Scientist: The target is a bacterial methylated-DNA--protein-cysteine methyltransferase: MTIASTALACRRVSTPIGVLTLVASDVGLRAVLFESEQRSSIDIGSGMPSRTAIRTVDEAARQLEEYFAKDRQGFDLPLDLHGTDFQLAVWNSLAAVAYGETLTYREQADRLAVDGGARAVGAANGKNPVPIVLPCHRVVASDGALTGYVGGIAAKGYLLRLEEQRQPSLFDM

The starting design is an 80-residue minibinder: MVDKVYLQQLKFAIKMIENILKNMAGEIDEEIKEELEELYEEFMEFYNKGYGPGDDEKWKKFHELLLKLNDLLEEIEKRR

Predicted starting complex, target first:
């Protein structure tokens, strides 16, 4: 008997900013969803999730736990991003924004050399399918305002404060 | 959404094991049959007690059971 089809793997993970839903395919992490999100449009498929999808979603949960415990600053996960060419360019650029640093929407737009400018980049960031893992919380308005985050202002503020509290290295002492 | 996915996958795993044990018992090793029976009992515990996917330890355990089932299904297919 053969598994008839491959479904997406899903699970929840508890975090200080709420319970997140994680979704993965055979290709990689597909979504990180806040409790306030209803993503009924994601086609889960039928049947058993594959070994790869299960391991990816569980590894994503483990890395998120380490991130919130300040034991991890970056993520090492395969991603399965679906979007327009513009969205993919914006989302992929987020990986270059380092832990504990921020970028303005204008600066992100300038790095991408895109015609849409800061507004178009902000819209794409707001549709980031894997927030935290791709760090759209590190992109802020030029005046520092914390607007336009899929998880809400409180979550964005929490993530930024978490990253400002880096542990000192032994060489700083 | 995730509660629906959990229940769908739990029921699918249970039904798949039931089908194998009922319809393929003569085609699988006794060792594999015993492992399937143990796995069936663990999935039924989730189902009967309504553990659900509410906490991290339950999710981890449920996914470990799915991985073990996937391993056994591959082994069965390899030996056919």
């Amino acid at each position: 008997m053969t598994i008839a089809s491959t479904a997406l793997a899903c699970r929840r993970v508890s975090t200080p900013i709420g319970v997140l839903t994680l979704v993965a395919s055979d290709v990689g992490l597909r979504a990180v969803l806040f409790e306030s999100e209803q993503r009924s449009s994601i086609d889960i498929g039928s049947g058993m999730p594959s070994r790869t999808a299960i391991r990816t979603v569980d590894e994503a949960a483990r890395q998120l736990e380490e991130y919130f415990a300040k034991d991890r600053q970056g993520f090492d996960l395969p991603l399965d991003l679906h979007g327009t060419d513009f969205q993919l360019a914006v989302w992929n650029s987020l990986a270059a924004v380092a832990y504990g640093e921020t970028l303005t929407y204008r600066e992100q737009a300038d790095r991408l050399a895109v015609d849409g400018g800061a507004r178009a980049v902000g819209a794409a960031n707001g549709k980031n399918p894997v927030p935290i893992v791709l760090p759209c919380h590190r992109v802020v308005a030029s005046d520092g305002a914390l607007t336009g985050y899929v998880g809400g202002i409180a979550a964005k503020g929490y993530l930024l404060r978490l990253e400002e509290q880096r542990q000192p290295s032994l060489f700083d002492m | 959404m995730v509660d629906k996915v959990y229940l769908q996958q739990l029921k699918f795993a249970i039904k798949m094991i039931e089908n194998i044990l009922k319809n393929m018992a003569g085609e699988i090793d006794e060792e594999i049959k015993e492992e399937l029976e143990e796995l069936y009992e663990e999935f039924m515990e989730f189902y009967n007690k309504g553990y659900g996917p509410g906490d991290d330890e339950k999710w981890k355990k449920f996914h470990e059971l799915l991985l073990k089932l996937n391993d056994l299904l591959e082994e069965i297919e390899k030996r056919r």

Where do they meet?

Colleague: The binder's first and third helices lie against target strand residues C10 to R12, the loop from I44 to S50, and the helix bearing R51, I54 and D58. All structures and outcomes here are computed, with no experimental confirmation. Each round is compared with the parent, the best design so far.

Scientist: Would V5A/Q9E/L67I/E74Y hurt the binder's grip?

Colleague: Yes, predicted binding is far weaker, with no reliable pose. In the parent, V5 rests on target C10 and I44, Q9 hydrogen-bonds to target L8's backbone, L67 lies against target R51, I54 and R55, and E74 pairs with R51. Lost packing or charge could matter, but no single mutation can be blamed.

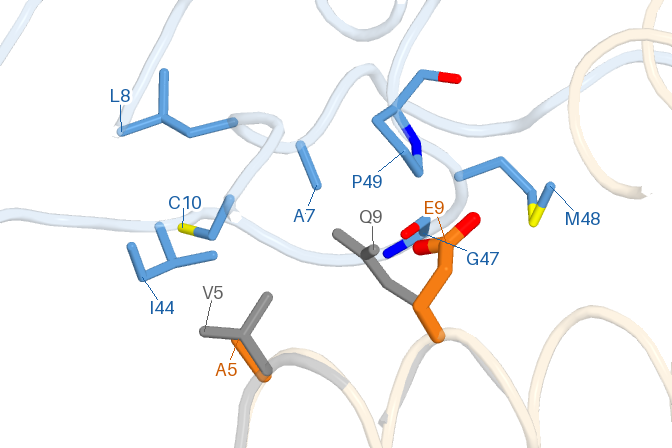
Q9E and V5A overlaid on the parent's pose near target L8, C10 and I44, with old side chains gray, new ones orange and target residues blue. Dashes in these pictures mark polar contacts in a single prediction; only those that persist from model to model count as bonds in the text.

Scientist: Is M16R/L66V/L67A/E77Y expected to increase affinity?

Colleague: No, a large decrease is expected, and placement becomes uncertain. Binder M16 and E77 hardly engage the target, but L66 covers target M48, P49 and I54, alongside L67. Shortening both leucines may hollow out that hydrophobic contact.

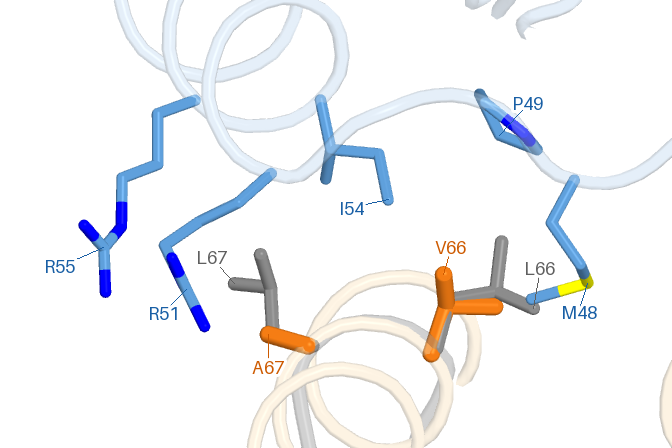
L66V and L67A overlaid on the parent's pose near target M48, P49, R51 and I54.

Scientist: Could V5Y/Q9K/H63F/L67A weaken the interaction?

Colleague: Yes, it likely weakens it greatly, leaving no dependable pose. Binder H63 hydrogen-bonds to target D58 and the C10 backbone, and phenylalanine's ring cannot form such bonds. The other mutations also disturb contact positions, so the cause stays open.

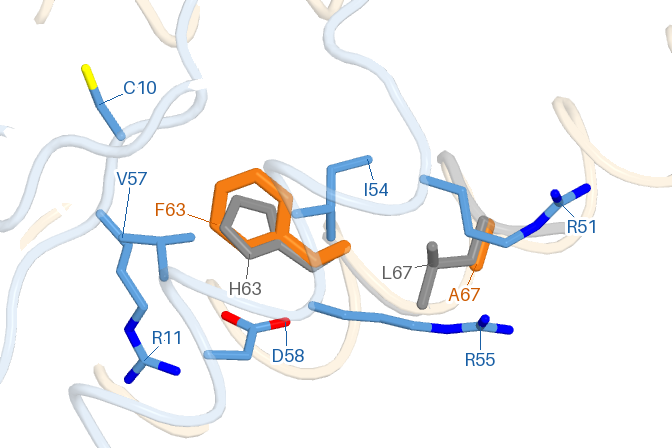
H63F and L67A overlaid on the parent's pose near target C10, R11, I54 and D58.

Scientist: Is Q8Y bad news for binding?

Colleague: Neither good nor bad, by prediction. Glutamine hydrogen-bonds to the backbone of target G45; tyrosine instead lies on S46 and G47 and bonds to the G47 backbone. It looks like an even trade, and the parent keeps Q8.

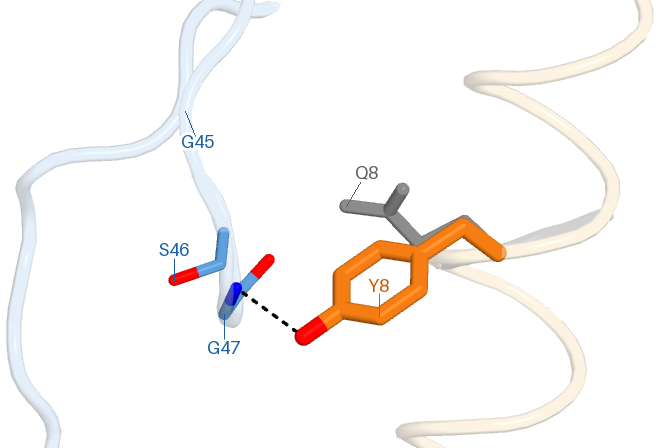
Q8Y beside target G45, S46 and G47.

Scientist: Does D71T represent an improvement?

Colleague: No, modelled binding is neither better nor worse. A salt bridge to target R51 becomes a hydrogen bond, which may suffice while binder E74 still supplies a negative charge. D71 stays.

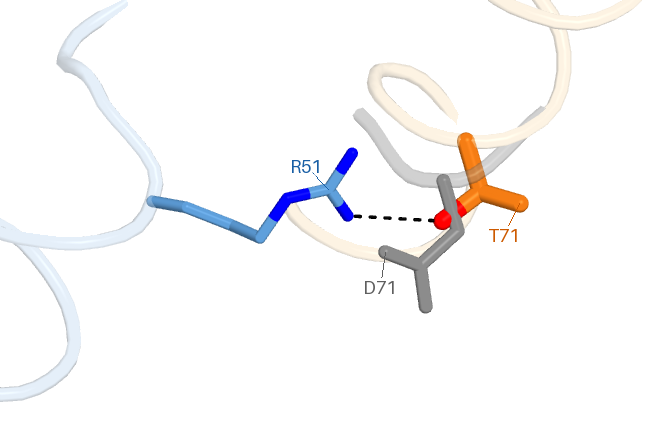
D71T beside target R51.

Scientist: Would M1S hurt how this binder sticks?

Colleague: No, no real effect is predicted. The binder's methionine touches target I44, while serine finds no lasting partner, suggesting that this terminal contact contributes little. The parent is unchanged.

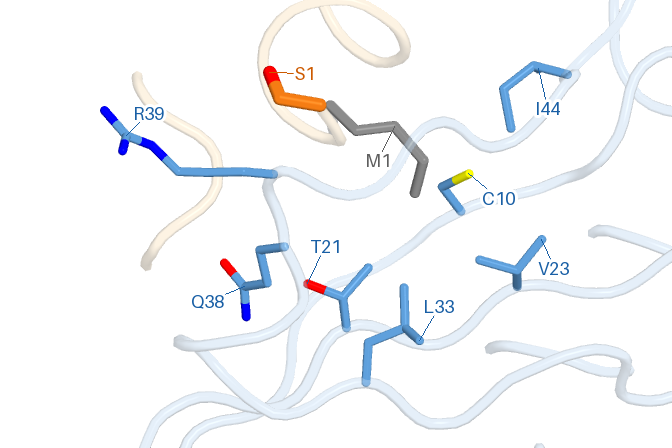
M1S near target C10, T21 and I44.

Scientist: Would Q8Y/D56E/L69S/D71F loosen the grip?

Colleague: Yes, severely in the prediction, with no trustworthy pose. Q8Y alone is neutral, which points to the others or the combination. Binder D56 pairs with target R11 but sits near target E65, which a longer acid might repel more. Serine also removes the hydrophobic side chain L69 sets against target M48, and phenylalanine cannot replace D71's salt bridge.

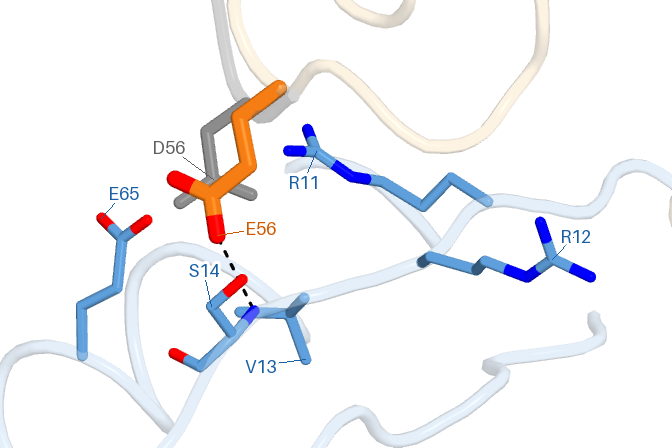
D56E overlaid on the parent's pose near target R11, S14 and E65.

Scientist: Is L66I/L69V/D71E/E77D expected to raise affinity?

Colleague: No, a steep drop is expected, without a settled pose. These mutations look conservative, but both leucines touch target M48. Isoleucine and valine branch closer to the backbone and suit helices less well, so shape may matter, though the acidic swaps cannot be excluded.

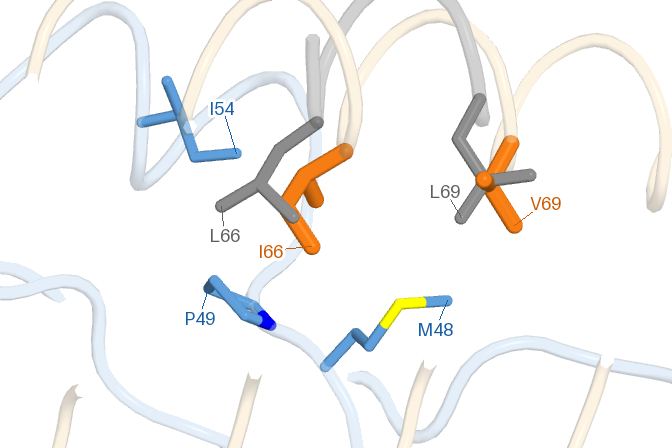
L66I and L69V overlaid on the parent's pose near target M48, P49 and I54.

Scientist: Could E74D weaken the interaction?

Colleague: Unlikely; predicted binding stays similar. The shorter acid still forms the salt bridge with target R51, so either length seems acceptable. Binder I20 also gains contact with target M1, without evident benefit. We still have the starting design as parent.

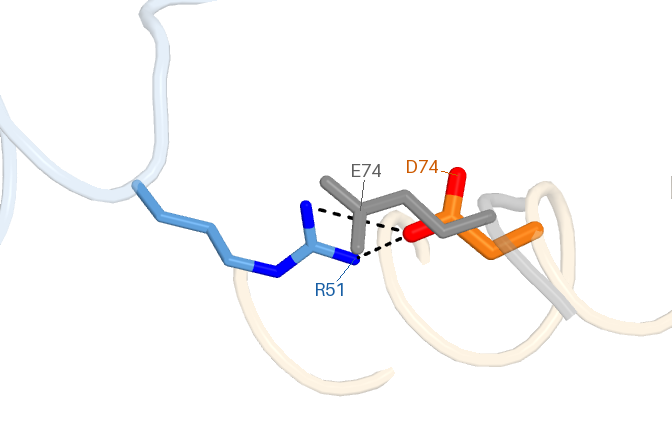
E74D beside target R51.

Scientist: Is G54N bad news for binding?

Colleague: No, the prediction is good news. Neither glycine nor asparagine at this binder loop position touches the target consistently, so contacts don't explain the gain. Asparagine might stiffen the loop before the third helix. G54N is carried into the parent.

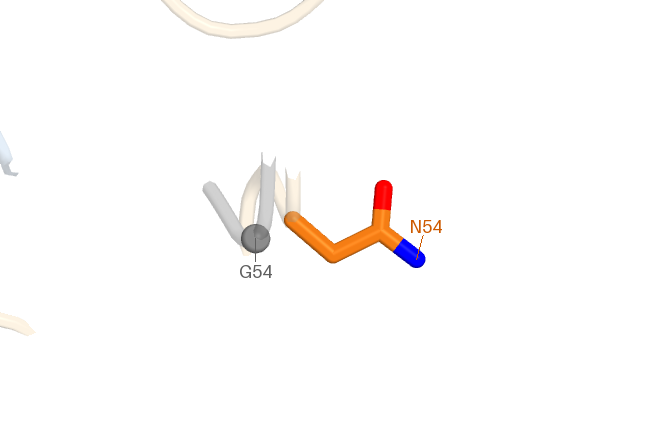
G54N, with no target residue close enough to be drawn.

Scientist: Does L67T improve binding?

Colleague: No, it is a predicted regression. Leucine spans target R51 and I54, whereas the smaller, polar threonine reaches only R51. Binder N70 picks up contact with target M48, but that apparently cannot make up for losing I54. L67 stays.

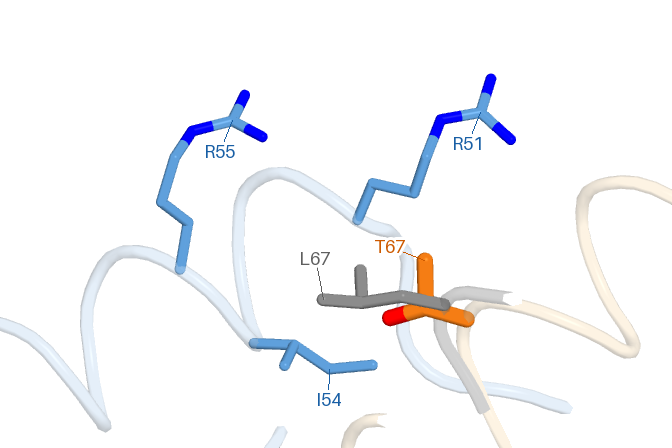
L67T beside target R51, I54 and R55.

Scientist: Would V5T/L69F/D71S/E77D hurt how it sticks?

Colleague: Yes, it's predicted to hurt badly, and no convincing pose emerges. Threonine brings a hydroxyl to V5's nonpolar contact with target C10 and I44, phenylalanine may crowd target M48, and serine gives up the charge facing target R51. Their effects cannot be separated.

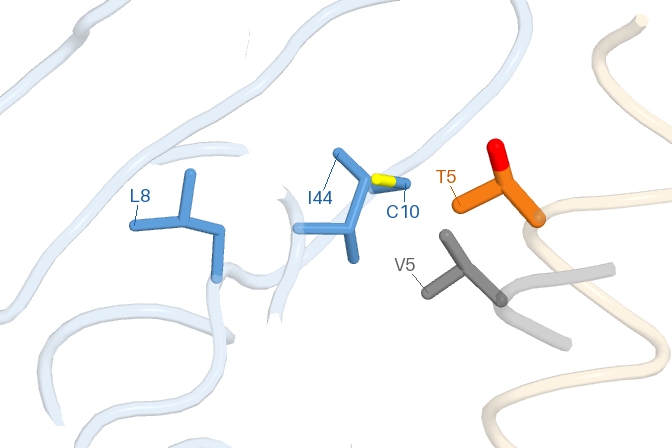
V5T overlaid on the parent's pose near target L8, C10 and I44.

Scientist: Would R80N hurt the grip?

Colleague: No, computed binding holds steady. The binder's terminal arginine only grazes target M1, and asparagine makes no persistent contact, so there seems little to lose. The parent keeps R80.

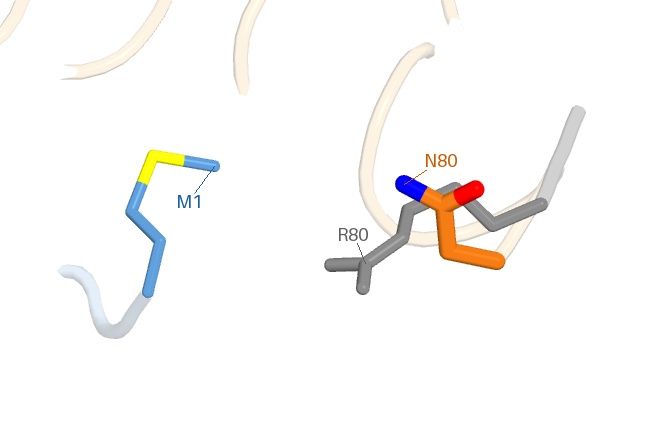
R80N near target M1.

Scientist: Is P53Q/D56K/K60D/L73V expected to increase affinity?

Colleague: Yes, an increase is expected. In the parent, D56 pairs with target R11 but lies near the like-charged target E65, while K60 only brushes R11. Now K56 forms a salt bridge with E65, and D60 takes over R11. That charge matching is a plausible reason, though no variant isolates it.

Binder position 53 skims target R12 before and after, and V73 loses leucine's steady contact with target I3. Elsewhere, binder N54 gains a hydrogen bond to target R12 and touches V19, while binder V2 leaves target C10 and R11. All four mutations join the parent.

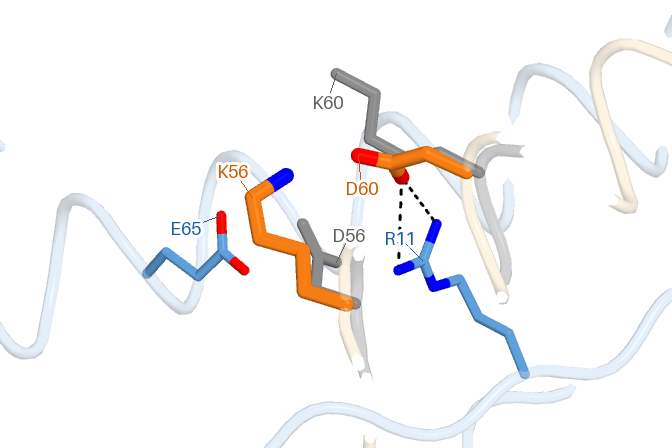
D56K and K60D beside target R11 and E65.

Scientist: Could N70H weaken the interaction?

Colleague: Unlikely; it is predicted to strengthen it. In this parent, asparagine makes only glancing contact. Histidine nestles against target I3, M48, S50 and R51, hydrogen-bonds to the P49 backbone, and bonds to R51 through its own backbone. The larger polar ring probably fills this space better, although binder N54 loses contact with target V19. N70H is kept.

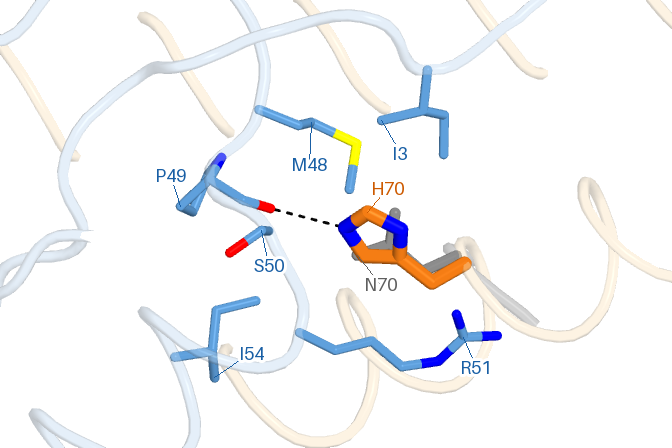
N70H among target I3, M48, P49, S50 and R51.

Scientist: Which design comes out best overall?

Colleague: The one carrying P53Q/G54N/D56K/K60D/N70H/L73V, predicted to bind far better than the start, with a confidently modelled interface: MVDKVYLQQLKFAIKMIENILKNMAGEIDEEIKEELEELYEEFMEFYNKGYGQNDKEKWDKFHELLLKLHDLVEEIEKRR

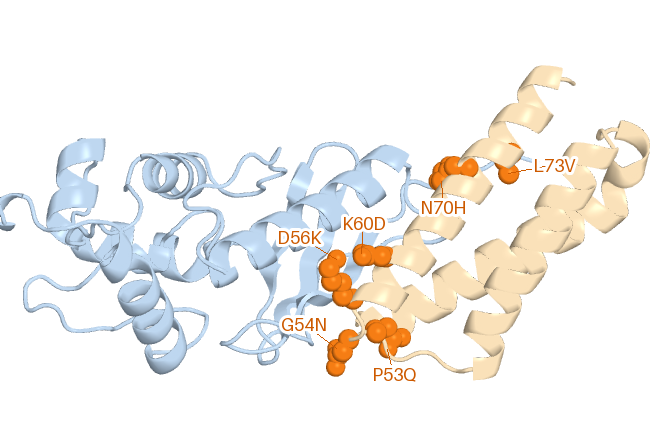
The final complex, with the target pale blue, the binder pale orange and side chains that differ from the start as orange spheres.

Scientist: So what does this target want from a binder?

Colleague: The predictions favor hydrophobic cover for target M48 and I54, supplied by binder L66, L67 and L69, with histidine at 70 adding both packing and hydrogen bonding. They favor asparagine over glycine at binder 54 and, as part of a combined change, matched charges: lysine at 56 facing target E65 and aspartate at 60 facing R11.

The best model also retains binder H63 bonding to target C10 and D58, W59 against R11, D3 paired with R12, and V5, Q9 and F12 along the target's strand and loops, though none is tested alone. Target R51 is met by acids at binder 71 and 74, which tolerate D71T or E74D singly. Position 8 accepts tyrosine, and the binder's ends seem forgiving.

The predictions argue against a small polar residue at 67, and against combinations that reshape the third helix's leucines at 66, 67 or 69, even when the mutations look conservative.